A glutamate on a helix, flanked in sequence by leucine and phenylalanine, offers a negative charge amid nonpolar side chains. It belongs to the target, a bacterial polymerase nucleotidyl transferase domain-containing protein, and the binder designed against it is a nanobody.

Target sequence: MRKKSRAEPVTLEKESVKNLLRTLMPELRRIYRVRSLALFGSVVRGEARARSDIDLLVEFEDADFPVSLLEFISLRNFLSDKLGRRVDLVEKQTLRPTLRERILREAESI

Starting nanobody: QVQLVESGGGLVQAGGSLRLSCAASGFTGLPINMRWYRQAPGKEREWVAAIDVLAGKIYYADSVKGRFTISRDNAKNTVYLQMNSLKPEDTAVYYCNVSALYSRNRLGDYWGQGTQVTVSA

Structures and outcomes alike are computed rather than measured, with each mutation's effect inferred from the modelled interface. Numbering is sequential along each chain and follows no antibody scheme.

The glutamate, target Glu71, initially meets Ile32, Asn33 and Arg35 of the binder's CDR1 loop and Ser99 and Leu107 of its CDR3. Each round mutates the parent sequence, meaning the best design so far.

## Round 1: Ser99

Methionine goes in place of binder Ser99, which hydrogen-bonds to target Glu71. Modelled in complex, the variant is seemingly no different as a binder, so the parent sequence stays. Methionine rests against target Ile31 and binder Leu107 gains contact with target Ser74, while hydrogen bonds to target Ser68, Arg33 and Asp62 disappear along with the serine's own. Added packing may offset the polar losses.

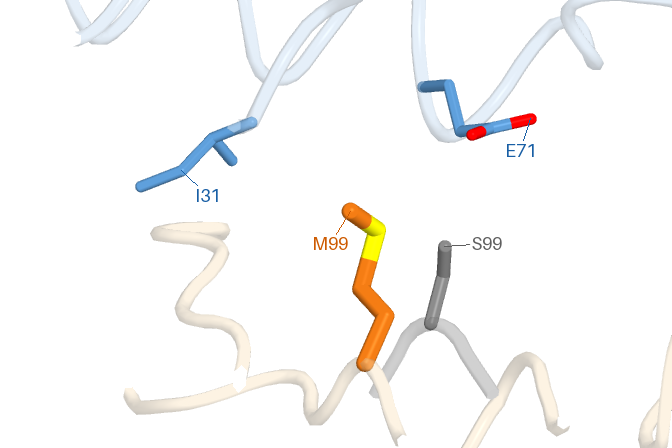
Methionine (orange) in place of binder Ser99 (gray), with target Ile31 and Glu71 (blue). These views use one predicted model apiece and draw its polar contacts as dashes; only those that persist from model to model count as bonds in the text.

## Round 2: Arg35

Serine stands in place of binder Arg35, which forms a salt bridge with target Glu71 and lies against Phe65, near the target's like-charged Arg33. Following this mutation, the complex shows impaired predicted binding. No reliable pose emerges, but serine is presumably too short to replace either the bridge or the packing.

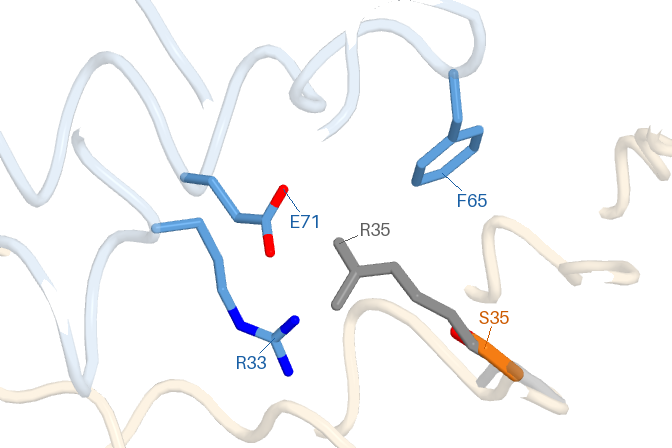
Serine in place of binder Arg35, overlaid on the parent's pose, with target Arg33, Phe65 and Glu71.

## Round 3: Leu107

Phenylalanine goes in place of binder Leu107, which nestles against target Tyr32 and Glu71. Per the model, this probably impairs recognition of the target. The ring's position is uncertain; it may fit poorly in a space that suits a branched side chain.

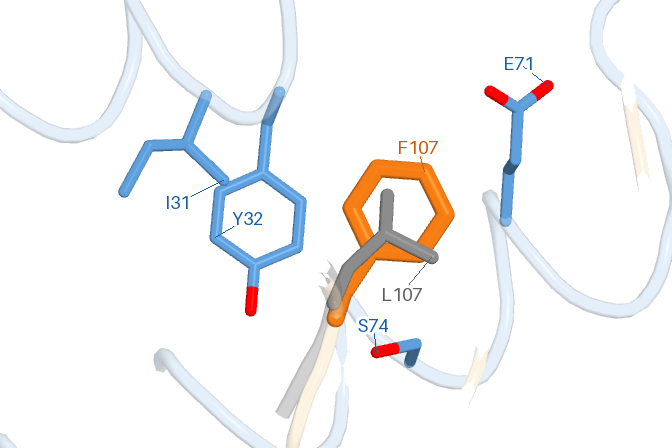
Phenylalanine in place of binder Leu107, with target Ile31, Tyr32, Glu71 and Ser74.

## Round 4: Arg35

Histidine is tried in place of binder Arg35, the partner of target Glu71 and Phe65. Versus the parent sequence, the variant is predicted to bind worse. Its contacts are unresolved, but histidine, like serine, lacks arginine's reach and dependable charge, which plausibly outweigh any repulsion from target Arg33.

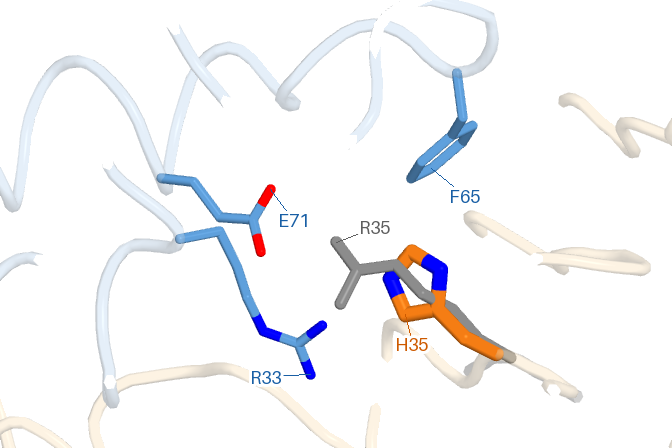
Histidine in place of binder Arg35, overlaid on the parent's pose, with target Arg33, Phe65 and Glu71.

## Round 5: Arg106

Tyrosine goes in place of binder Arg106, a CDR3 residue that only grazes target Tyr32 and Ser74. The variant is expected to lose affinity. It cannot be placed reliably, and arginine's faint contacts do not explain the loss.

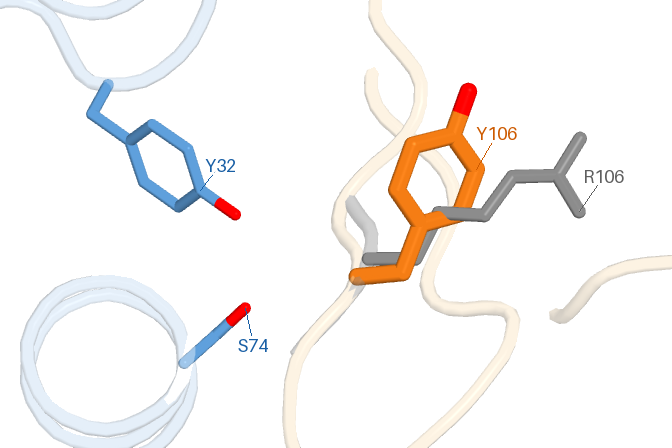
Tyrosine in place of binder Arg106, with target Tyr32 and Ser74.

## Round 6: Asn33

Histidine stands in place of binder Asn33, which hydrogen-bonds to target Ser68 and Glu71. The modelled variant is seemingly a weaker binder. Its geometry is uncertain, though a bulkier ring may be unable to reproduce the compact amide's bonds.

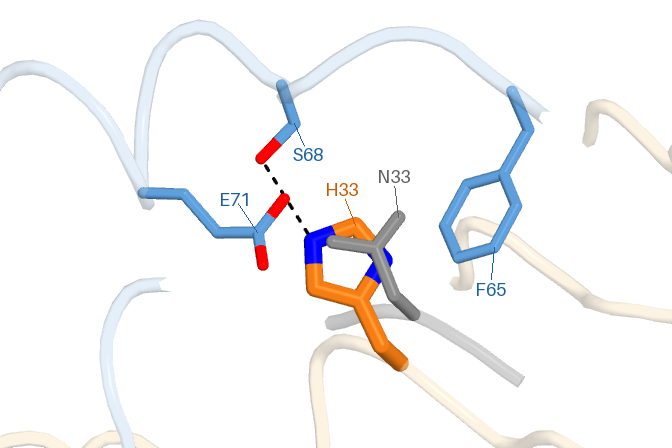
Histidine in place of binder Asn33, with target Phe65, Ser68 and Glu71.

## Round 7: Arg104

Histidine goes in place of binder Arg104, which in CDR3 makes a salt bridge to target Asp81 and a backbone hydrogen bond to target Asn77. Following the mutation, computed binding is impaired. No dependable pose results; loss of the charge pair is a likely cause.

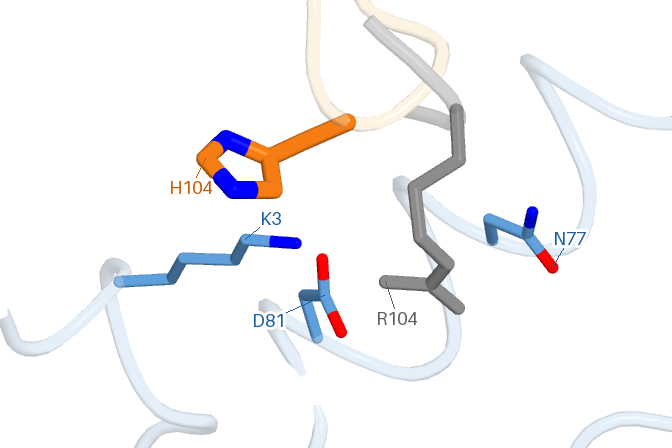
Histidine in place of binder Arg104, with target Lys3, Asn77 and Asp81.

## Round 8: Asn97

Aspartate is tried in place of binder Asn97, which sits at the base of CDR3 and brushes target Arg33. Per the model, this probably impairs recognition. The new contacts are unknown, but a nearby arginine appears insufficient to make an acid welcome.

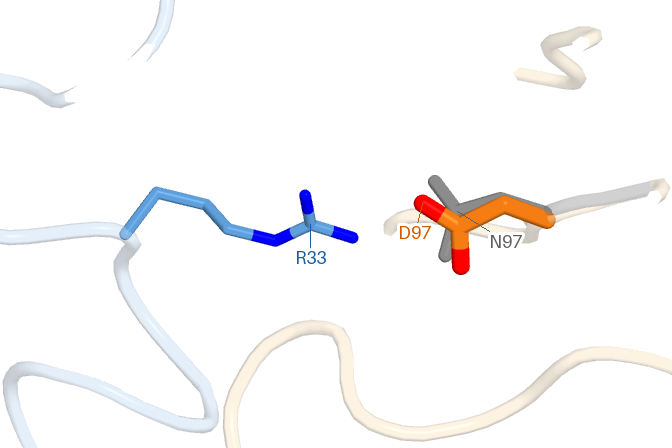
Aspartate in place of binder Asn97, overlaid on the parent's pose, with target Arg33.

## Round 9: Tyr59

Glutamate goes in place of binder Tyr59, a CDR2 residue lying against Phe65 and Pro66 in a target loop. Versus the parent sequence, predicted binding is worse. The pose is unsettled, but a carboxylate is presumably a poor substitute for a ring on this nonpolar patch.

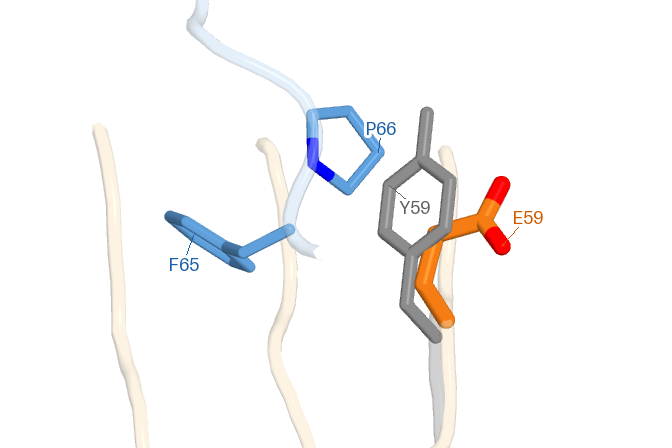
Glutamate in place of binder Tyr59, with target Phe65 and Pro66.

## Round 10: Arg104

Asparagine stands in place of binder Arg104, the partner of target Asn77 and Asp81. The variant is expected to lose affinity, so the starting design remains the parent sequence. Neither asparagine nor histidine yields a trustworthy pose, and together they suggest that target Asp81 favors a long, positive partner.

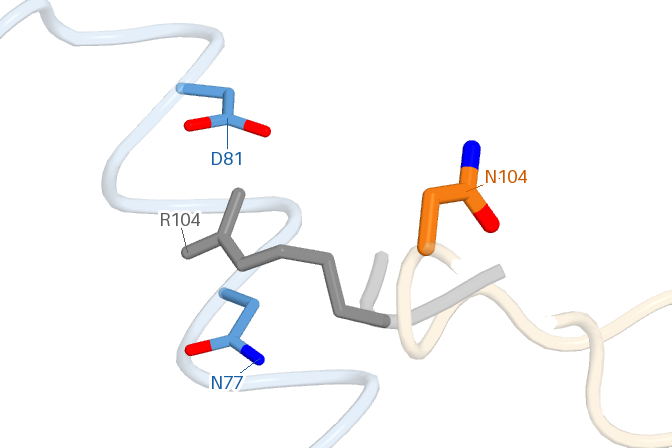
Asparagine in place of binder Arg104, with target Asn77 and Asp81.

## Round 11: Asp109

Asparagine goes in place of binder Asp109, a CDR3 residue that touches target Ile31 and forms a salt bridge with target Arg33. Modelled in complex, the variant is seemingly a far stronger binder, and it becomes the parent sequence.

Asparagine gives up the bridge, keeps the packing and hydrogen-bonds to the backbone of target Ile31. Elsewhere, binder Asn33 loses its bond to target Ser68 but settles against Glu71, and binder Asp52 meets that serine. An amide can donate a hydrogen bond to a backbone carbonyl, as a carboxylate cannot, and costs less to remove from water. Either property may explain the gain.

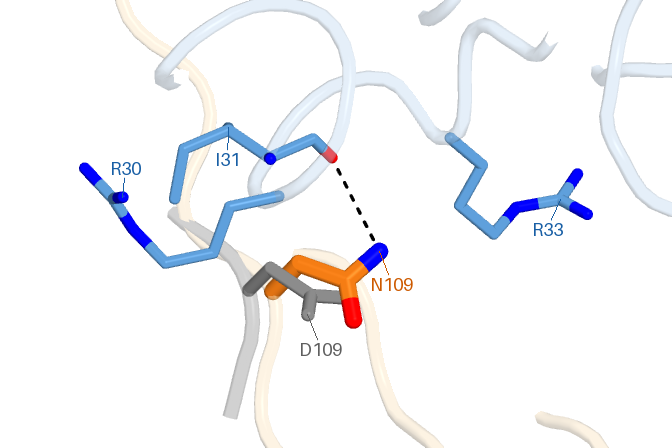
Asparagine in place of binder Asp109, with target Arg30, Ile31 and Arg33.

## Round 12: Gly108

Alanine is tried in place of binder Gly108, which skims target Ile31. Following this mutation, the complex shows greatly impaired predicted binding. Alanine's contact is just as faint, but binder Asn33 loses its packing against target Glu71, and binder Tyr37 loses a hydrogen bond to target Arg33 and packing against target Asp62. Glycine may permit a CDR3 conformation that seats the whole binder.

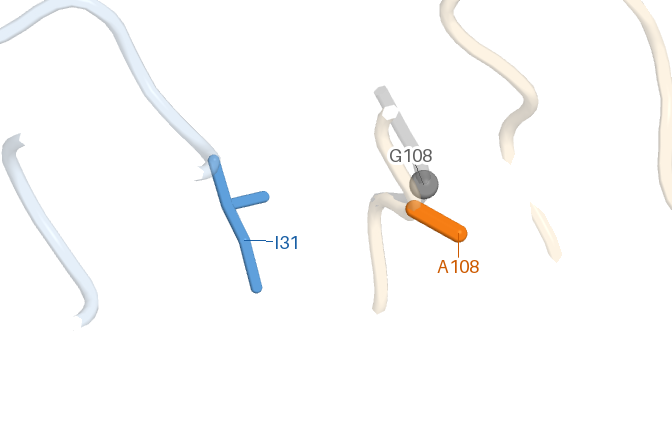
Alanine in place of binder Gly108, with target Ile31.

## Round 13: Ile32

Leucine goes in place of binder Ile32, which leans on Leu70 and Glu71 of the target helix. Per the model, this probably enhances recognition, and the mutation joins Asn109 in the parent sequence. Leucine touches the same residues, so the contacts do not explain the gain; moving the side chain's branch point may improve the fit.

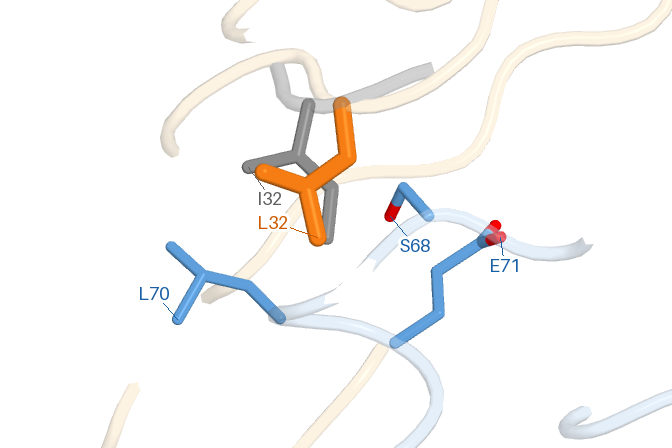
Leucine in place of binder Ile32, with target Ser68, Leu70 and Glu71.

## Round 14: Arg106

Tyrosine in place of binder Arg106 is now tried in the current parent sequence, where arginine lightly touches target Tyr32. Versus that parent, the variant is predicted to bind far worse. Tyrosine makes only glancing contact with target Tyr32 and Ser74, leaving the loss unexplained. Results in both backgrounds could reflect a role for arginine in loop shape or overall charge.

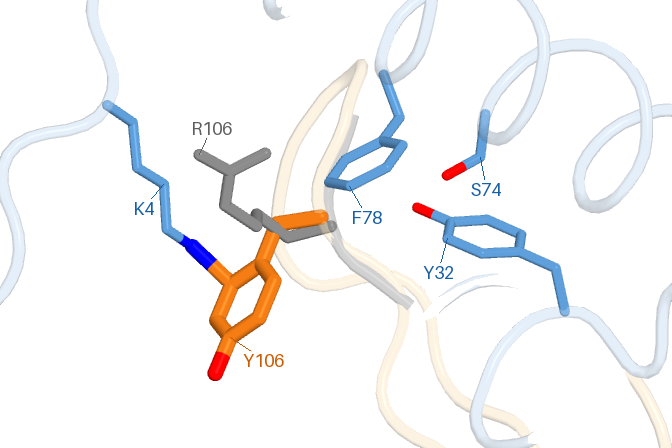
Tyrosine in place of binder Arg106, with target Lys4, Tyr32, Ser74 and Phe78.

## Round 15: Gly29

Aspartate stands in place of binder Gly29, a CDR1 residue with no persistent target contact. The variant is expected to lose much affinity. Aspartate also makes no lasting contact, yet binder Asn33 and Asp52 lose their packing against target Glu71 and Ser68, and binder Arg104 loses its backbone bond to target Asn77. Altered loop shape or added charge may act at a distance.

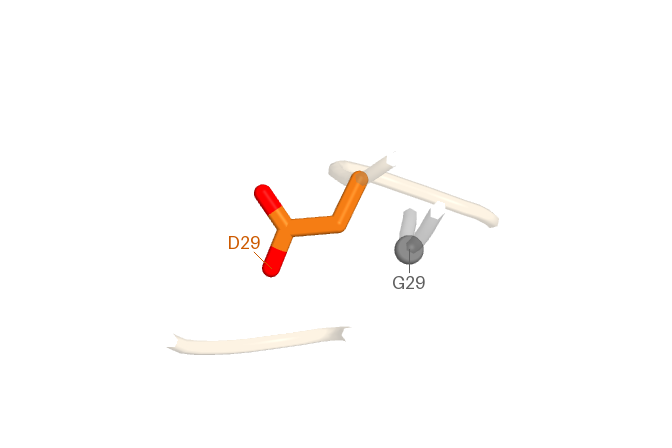
Aspartate in place of binder Gly29, with no target residue near enough to show.

## Round 16: Asn105

Glycine goes in place of binder Asn105 in CDR3, which lies against target Asn77 and Phe78, hydrogen-bonds to target Asp81 and makes a backbone hydrogen bond with target Tyr32. The modelled variant is seemingly a weaker binder and is set aside. Glycine offers only a backbone bond to target Ser74, and binder Arg104 loses its backbone bond to target Asn77. The new bond probably cannot repay these losses.

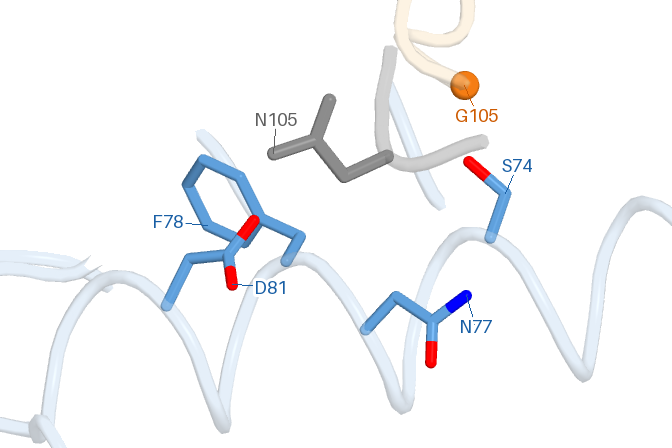
Glycine in place of binder Asn105, with target Ser74, Asn77, Phe78 and Asp81.

## The resulting design

The best design carries leucine in place of Ile32 and asparagine in place of Asp109. It is predicted to bind far better than the starting nanobody, with a confidently modelled interface.

Final sequence: QVQLVESGGGLVQAGGSLRLSCAASGFTGLPLNMRWYRQAPGKEREWVAAIDVLAGKIYYADSVKGRFTISRDNAKNTVYLQMNSLKPEDTAVYYCNVSALYSRNRLGNYWGQGTQVTVSA

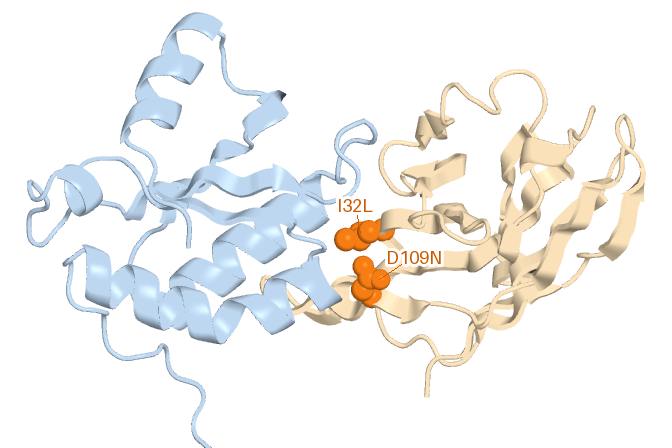
The final complex, with the target pale blue, the binder pale orange and binder Leu32 and Asn109 as orange side-chain spheres.

The predictions favor a binder that meets the target's helical acids with long cations and compact amides: Arg35 and Asn33 for target Glu71, and Arg104 and Asn105 for target Asp81. They favor leucine at binder positions 32 and 107, against target Leu70 and Tyr32 respectively, and a neutral amide at 109 for the backbone of target Ile31. The target loop from Asp62 to Pro66 is covered by aromatic side chains: binder Tyr59 and the untested framework residues Tyr37 and Trp47.

The predictions disfavor acids at binder positions 59, 97 and 109, even where a salt bridge is available, and the rings tried at 33, 35, 104, 106 and 107. They also favor keeping binder Gly29, Arg106 and Gly108, which appear to matter despite having little or no contact with the target.